# Shaping a minibinder against cytochrome c class I

Our target is cytochrome c class I from Cyanobacteriota.

Target sequence: MISLKNLKKNLTAFLLILTLAFVEIATNSQIAIADTATNPATAAEVFTANCAGCHINGSNIIRRGKNLKQKALKKYGMDSIANISNLVTNGKGIMPAYKNRLSEQQIIDVSAYVLSQAETDWK

Starting binder: SEKEKEVAKKFIEMMKIMGQPEALEKVSEEELEEIGKSMIEYFKEQKEKGATEEELLGLFLGPFINQRPEATEEEKEKFISLFKEIMSLVA

The two are predicted to dock like this:
């Protein structure tokens, strides 16, 4: 004797199965989304959030001569992604280390951003 | 000068609240003067160009909030208070 209640329960169970399958797809997409969600923010966003407090417009408010303009970068041997990345990773003096705050890719990207901005005098 | 060192000390306190590493705990007196001199010159130049104190605060407050979204209201109030003290010393 199949009651209307049993038919509704089967339909509800079918819908729950569909939602569970959708959750599994979302979970797998969440693994892919987590890879996407752990993708680095744009270099400009990283710079704004982490660097601009001291380095706004390519300045250096605590050591004005060691700024991020092309002349200073060349003078201090900071006119390469590798050297900027090493400095950002390890820090120096009052400039903090970012190895535990930014991913390696974010550090590389923000270093390239600094060089790119220096070419246009931070315009 | 003592003013330059005081500015630098307050800024270092701001950086500590922002979650910067303990490497800032040992800064020589000469380094404090250099930092303070640089900061005073920067803020004076920005004010001469028409920057408001609120705009200058925003340069530090934005990064602070992004770095420490869990920061307490007491930490935020102290951070702002230190900045206002710096602006008073620069004035």
């Amino acid at each position: 004797m199949i009651s209307l209640k049993n038919l509704k329960k089967n339909l509800t169970a079918f819908l729950l199965i569909l939602t569970l399958a959708f959750v599994e797809i979302a979970t797998n997409s969440q693994i892919a989304i987590a890879d996407t969600a752990t993708n680095p923010a744009t270099a400009a966003e990283v710079f704004t959030a982490n660097c601009a407090g001291c380095h706004i417009n390519g300045s250096n408010i605590i050591r004005r001569g060691k700024n991020l303009k092309q002349k200073a970068l060349k003078k201090y041997g900071m006119d390469s992604i590798a050297n900027i990345s090493n400095l950002v990773t390890n820090g120096k003096g009052i400039m903090p280390a970012y190895k535990n705050r930014l991913s390696e890719q974010q550090i590389i990207d923000v270093s390239a951003y600094v060089l790119s901005q220096a070419e246009t005098d931070w315009k | 000068s003592e003013k330059e060192k005081e500015v630098a000390k307050k800024f270092i306190e701001m950086m500590k609240i922002m979650g910067q590493p303990e490497a800032l705990e040992k800064v020589s007196e000469e380094e404090l003067e250099e930092i303070g001199k640089s900061m005073i010159e920067y803020f004076k130049e920005q004010k001469e160009k028409g920057a408001t104190e609120e705009e200058l605060l925003g340069l530090f407050l934005g990064p602070f909030i992004n770095q420490r979204p869990e920061a307490t209201e007491e930490e935020k109030e102290k951070f702002i208070s230190l900045f206002k003290e710096i602006m008073s010393l620069v004035a």

Every structure and binding outcome we discuss is a prediction from computer-generated interfaces, not a measurement.

## Round 1: L59G/P63A

The predicted effect of L59G/P63A on binding is negative. In the binder's third helix, Leu59 grazes target Gly53 and Ile56, while Pro63 rests on target Ala49. The variant cannot be placed reliably, so we have no new contacts to read. Glycine may loosen the helix. The starting binder remains our parent sequence, the best design so far.

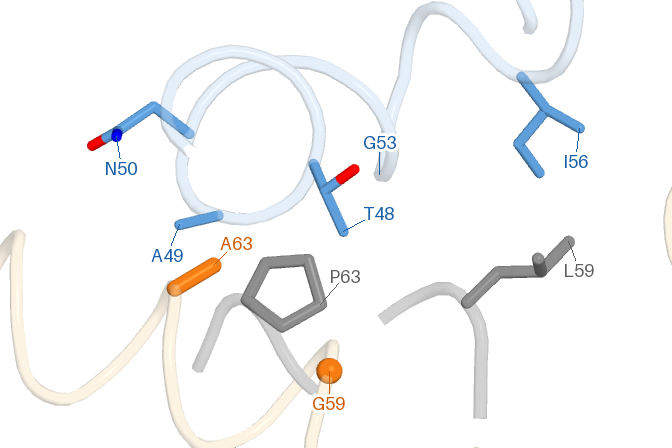
L59G/P63A near target Ala49, Gly53 and Ile56, with old side chains gray, new ones orange and target residues blue. Dashes in these pictures mark polar contacts in a single prediction; the description keeps to bonds found in a majority of the models.

## Round 2: Q20E/N66Q/Q67L

Versus the parent sequence, Q20E/N66Q/Q67L is predicted to be the weaker binder. The binder's loop residue Gln20 lies against target Pro96; in its third helix, Asn66 meets target Ala49 and Gln67 brushes target Asn50 and Arg101. No dependable complex emerges. Placing a charge against proline might be costly, but we cannot separate the substitutions.

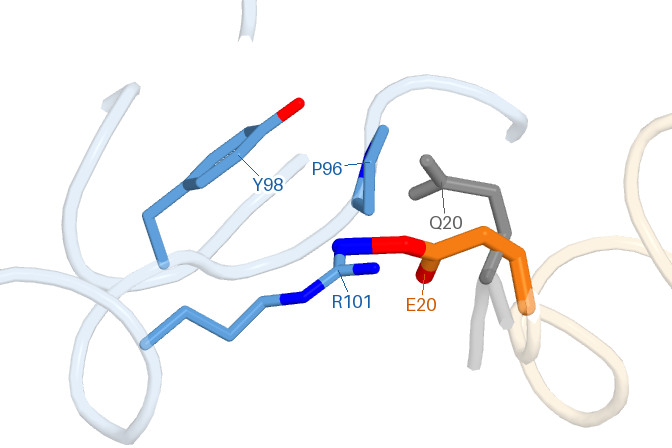
Q20E beside target Pro96, Tyr98 and Arg101.

## Round 3: P21N/E45P

With P21N/E45P, we expect binding to decrease. Binder Pro21, in a loop, touches target Pro96, and binder Glu45 forms a salt bridge with target Arg64. The new arrangement is uncertain. Proline cannot donate a backbone hydrogen bond, so at position 45 it may disturb the second helix as well as remove the charge.

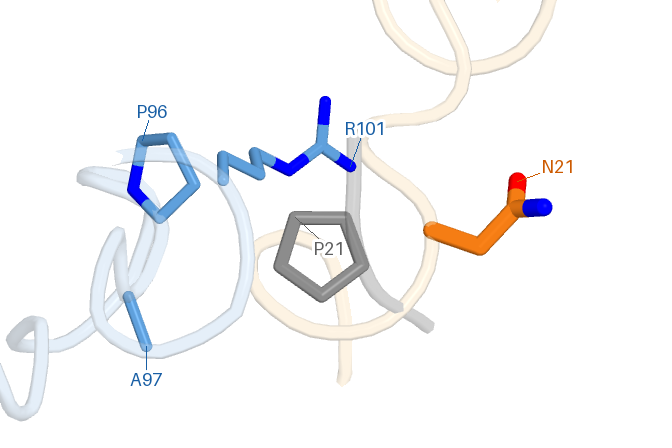
P21N, overlaid on the parent's pose, near target Pro96, Ala97 and Arg101.

## Round 4: M18Y/E45Y/L59Y

For M18Y/E45Y/L59Y, the computed binding outlook is about neutral. In the first helix, binder Met18 only skims target Arg101; tyrosine hydrogen-bonds to it and lies against both it and target Pro96. Binder Tyr59 settles onto target Ile56, but binder Tyr45 gives up the salt bridge. Gains and losses may cancel, and we keep the parent sequence.

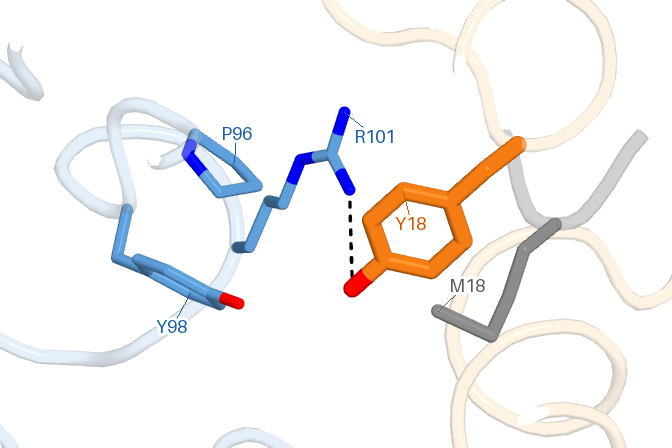
M18Y with target Pro96, Tyr98 and Arg101.

## Round 5: F11W/G19E

F11W/G19E gives a binder predicted to be looser than the parent sequence. Binder Phe11, in the first helix, makes hydrophobic contact with target Ile62, and the loop backbone at binder Gly19 hydrogen-bonds to target Arg101. Lacking a trustworthy placement, we can only suggest that tryptophan crowds the site or glutamate restricts the loop.

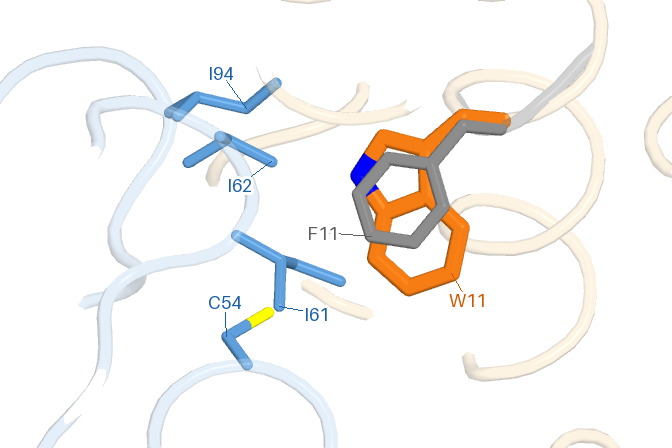
F11W, overlaid on the parent's pose, near target Ile61, Ile62 and Ile94.

## Round 6: S38A/Y42F/P63E

Judged against the parent sequence, the modelled hold of S38A/Y42F/P63E is looser. In the binder's second helix, Ser38 hydrogen-bonds to the backbone of target Ile61, and Tyr42 leans on target Ile56 and Ile61. Both hydroxyls disappear, and a charge replaces the proline facing target Ala49. Any of these could hurt; the new contacts are unresolved.

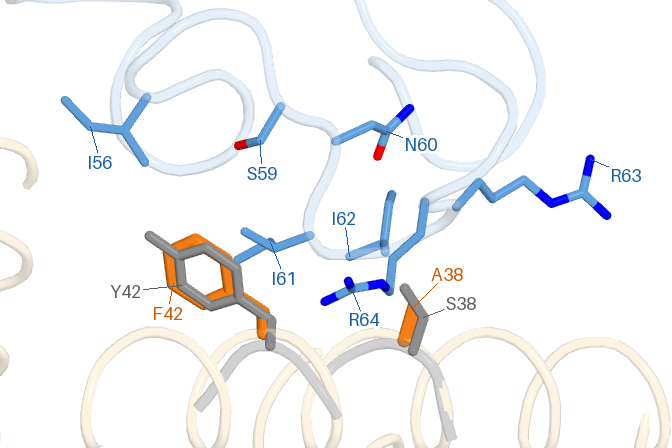
S38A/Y42F, overlaid on the parent's pose, near target Ile56, Ile61 and Ile62.

## Round 7: G19W/Y42I/F60N

The effect of G19W/Y42I/F60N on binding is predicted to be negative. Binder Tyr42 and Phe60, from the second and third helices, both cover target Ile61. Losing their rings plausibly uncovers that greasy side chain, while tryptophan may strain the binder's loop. No clear docking emerges to test either idea.

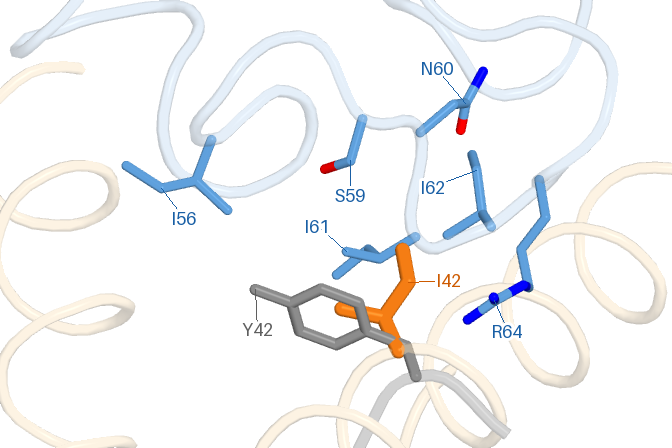
Y42I, overlaid on the parent's pose, near target Ile56, Ser59 and Ile61.

## Round 8: Y42F/P63A/N66Q

Next to the parent sequence, Y42F/P63A/N66Q is expected to bind more weakly. These substitutions alter the ring facing target Ile56 and Ile61, along with the side chains facing target Ala49. The variant's position is unclear. Y42F recurs from round 6, which raises suspicion about the lost hydroxyl without isolating it.

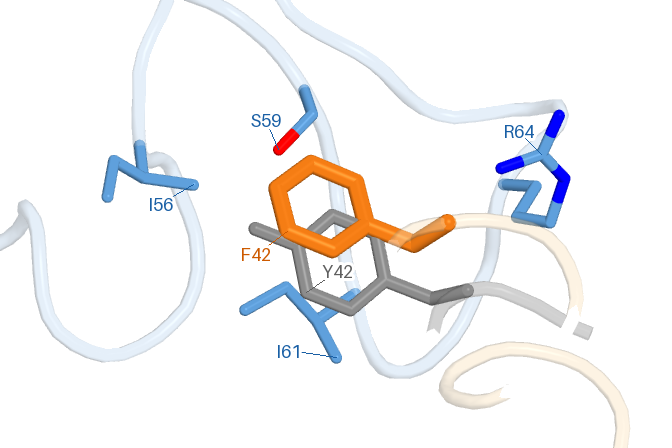
Y42F among target Ile56, Ser59, Ile61 and Arg64.

## Round 9: M15L/Y42F/P63A

Once M15L/Y42F/P63A is in place, predicted binding falls. Binder Met15, in the first helix, has no consistent target partner here, and again the complex is poorly defined. The Y42F/P63A pair shared with round 8 could be responsible, though leucine might also alter the binder's own packing.

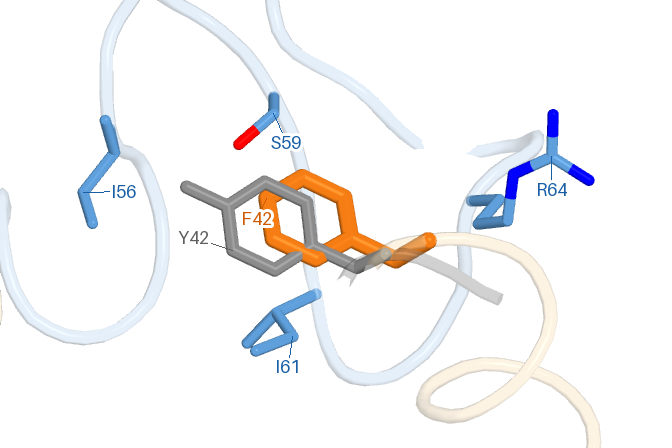
Y42F facing target Ile56, Ser59, Ile61 and Arg64.

## Round 10: A51I/P63A/Q67A

For A51I/P63A/Q67A, the predicted binding outlook is strongly positive. Binder Ala51, in a loop, makes no lasting contact, whereas the longer isoleucine reaches target Ile56, a natural hydrophobic partner. Binder Ala67 rests against target Arg101, which glutamine only brushes, and binder Ala63 just skims target Ala49 and Asn50.

Elsewhere, binder Ser38 gains hydrogen bonds to the target backbone at Ile62 and Arg63, and binder Met39 meets target Ile61. The binder loses its Gly19 hydrogen bond and its Glu34 salt bridge to target Arg63. No single substitution earns the credit, but P63A is evidently tolerable in this company. All three enter the new parent sequence.

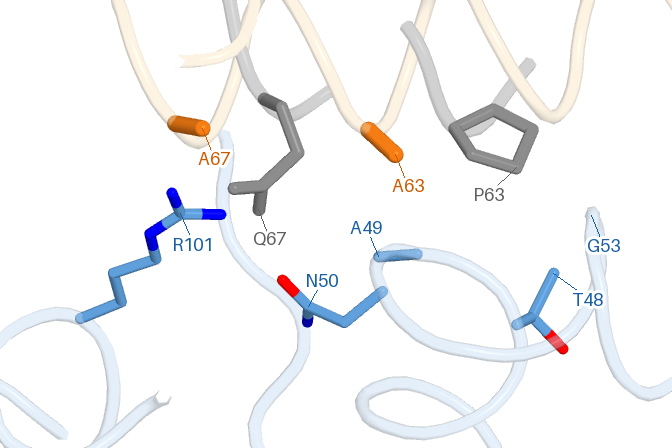
P63A/Q67A near target Ala49, Asn50 and Arg101.

## Round 11: G19F/M39L/I65F

G19F/M39L/I65F comes out far looser in the prediction than our new parent sequence. Binder Met39, in the second helix, both touches target Ile61 and shares a backbone hydrogen bond with it. Binder Gly19 hardly reaches target Arg101, and binder Ile65 has no regular partner. Branched leucine or the added rings may disrupt the fit, but the variant's placement is too uncertain to tell.

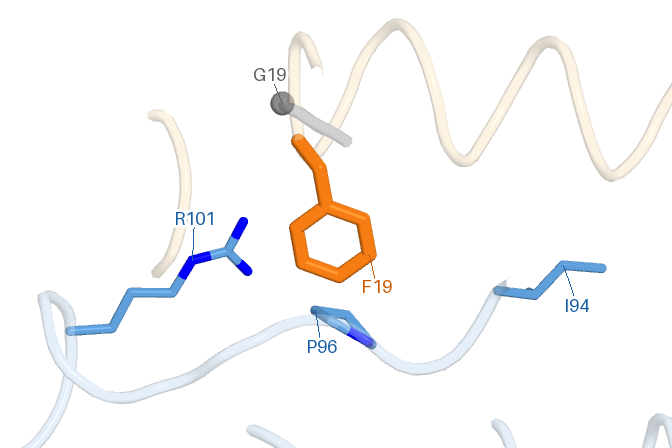
G19F, overlaid on the parent's pose, near target Ile94, Pro96 and Arg101.

## Round 12: K26N/I40R

Judged against the parent sequence, K26N/I40R has a firmer predicted hold. Neither binder position, 26 in a loop or 40 in the second helix, engages the target steadily before or after. Binder Gln20 gains a hydrogen bond to the backbone of target Gly93, yet binder Leu59 leaves target Ile56, and binder Lys49 approaches the similarly charged target Lys69. The contacts offer no clear explanation, so the effect may be indirect. We carry both substitutions forward.

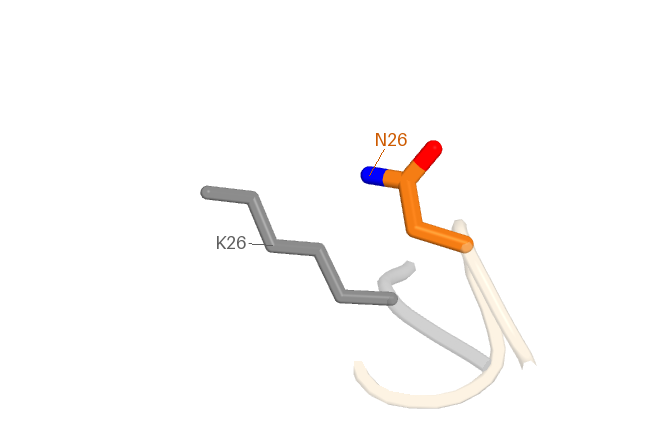
K26N, with no target residue near enough to draw.

## Round 13: S38F/A63V

The computed effect of S38F/A63V on binding is strongly negative. Binder Ser38 now hydrogen-bonds to the target backbone at Ile61, Arg63 and Arg64, while binder Ala63 makes only glancing contact. We get no reliable complex. Phenylalanine is bulky and lacks a hydroxyl, making it a natural suspect, although valine may contribute.

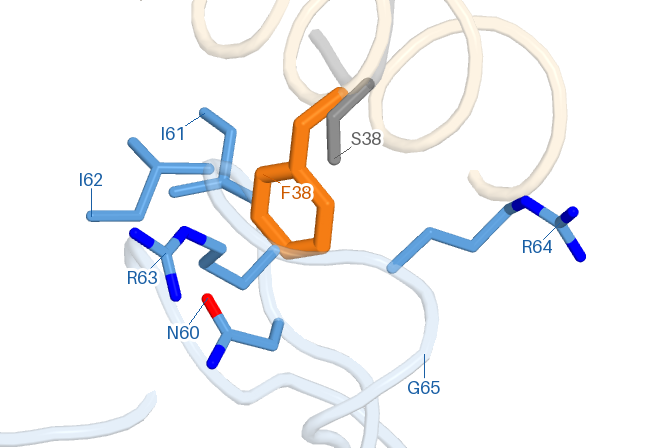
S38F, overlaid on the parent's pose, near target Ile61, Ile62, Arg63 and Arg64.

## Round 14: E31D/I35L/E41D

Versus the parent sequence, E31D/I35L/E41D is predicted to be much the weaker binder. Along the binder's second helix, Ile35 meets target Ile62, Glu41 lies against target Arg64, and Glu31 has no stable partner. The variant's contacts are undetermined. Conservative substitutions still change shape and reach, and aspartate suits helices less well than glutamate, which may matter here.

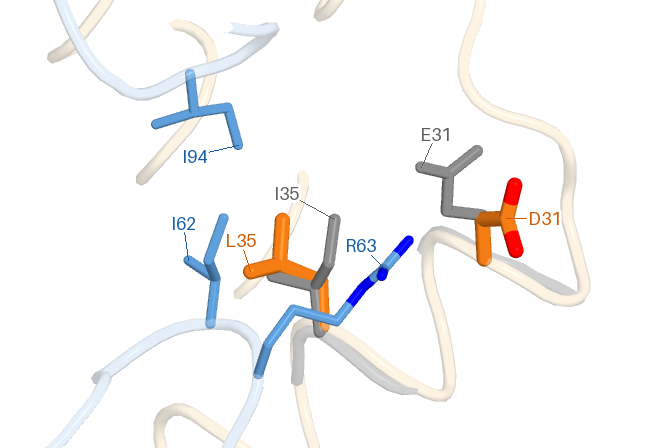
E31D/I35L, overlaid on the parent's pose, near target Ile62, Arg63 and Ile94.

## Round 15: E41R/A63L

With E41R/A63L, binding is expected to drop sharply. Binder Arg41 still touches target Arg64, but now sets positive charge against positive charge. Binder Leu63 presses on target Asn50, which alanine only grazes, and the binder's Gln20 hydrogen bond disappears. Repulsion is a plausible cause, though we cannot disentangle it from the added bulk.

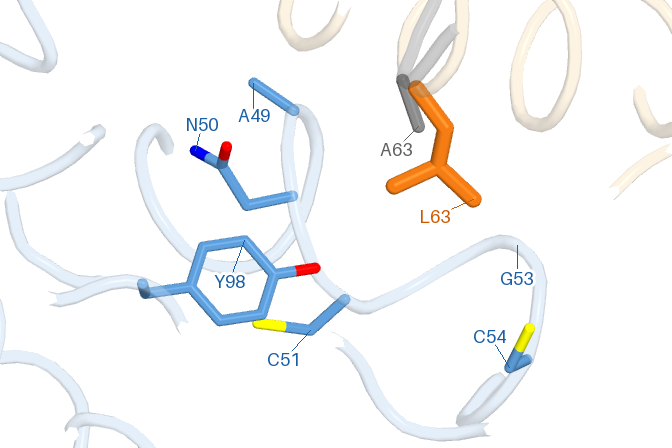
A63L near target Ala49, Asn50 and Gly53.

## Round 16: E31D/K49R/N66T

For E31D/K49R/N66T, the modelled binding outlook is strongly negative. Binder Asn66 hydrogen-bonds to the backbone of target Ala49; threonine touches target Thr48 and Ala49 without that bond. Binder Asp31 and Arg49 find no steady partners. The whole binder shifts, making some new contacts but separating its Met15 from target Ile94 and its Gln20 from target Gly93 and Pro96. Perhaps the asparagine helps set the orientation.

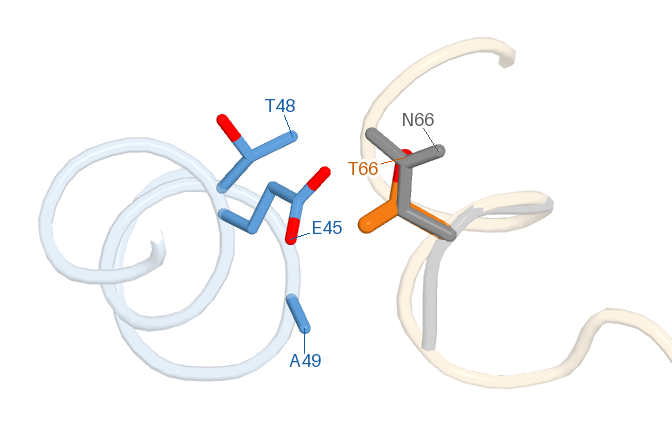
N66T near target Glu45, Thr48 and Ala49, with the old binder overlaid on the new pose.

## Round 17: Q46A/A63Y/N66F

Q46A/A63Y/N66F yields a binder predicted to be looser than the parent sequence. Shortening binder Gln46, in the second helix, removes its contact with target Ile56. Binder Tyr63 reaches target Asn50 and Tyr98 and hydrogen-bonds to target Arg101, which binder Phe66 also touches. However, the hydrogen bonds to target Ala49 and Gly93 are gone, and the new contacts apparently fail to compensate.

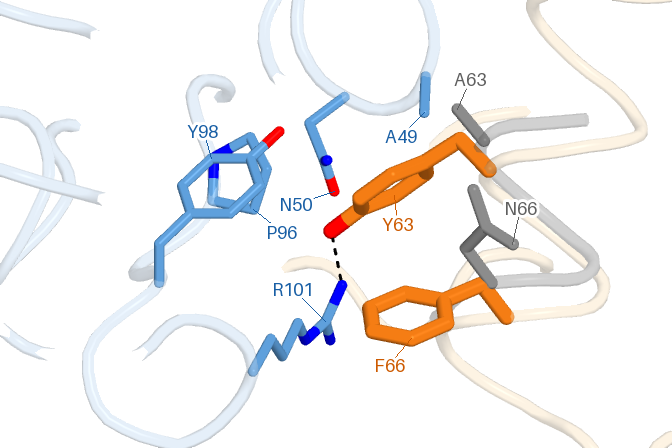
A63Y/N66F near target Ala49, Asn50, Tyr98 and Arg101.

## What this target wants

Our best design comes from round 12. It carries K26N/I40R/A51I/P63A/Q67A and is predicted to bind far better than the start, with a confidently modelled interface.

Final binder: SEKEKEVAKKFIEMMKIMGQPEALENVSEEELEEIGKSMREYFKEQKEKGITEEELLGLFLGAFINARPEATEEEKEKFISLFKEIMSLVA

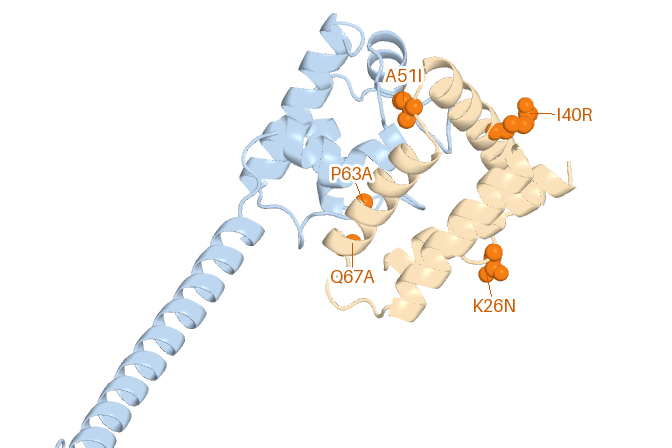
The final complex, with the target pale blue, the binder pale orange and side chains that differ from the start as orange spheres.

The predictions favor hydrophobic cover for the isoleucines in the target's loops. Binder Phe11, Ile35, Met39, Tyr42 and Phe43 gather around target Ile61 and Ile62. Binder Ile51 joins Tyr42 and Gln46 at target Ile56, and binder Met15 and Leu24 meet target Ile94. Binder Leu59 and Phe60 extend that cover over target Ala52 to Cys54.

They also favor polar side chains that hydrogen-bond to the target's backbone: on the binder, a small serine at 38, tyrosine at 42, glutamine at 20 and asparagine at 66. Glutamate at binder position 41 appears to suit target Arg64, and the best design has alanines at 63 and 67.

Because substitutions always arrive in groups, our cautions are inferences. The predictions argue against replacing binder Ser38 or Tyr42, putting positive charge at 41, enlarging Gly19 or Ala63, or trading hydrogen bonds to the target's backbone for extra bulk.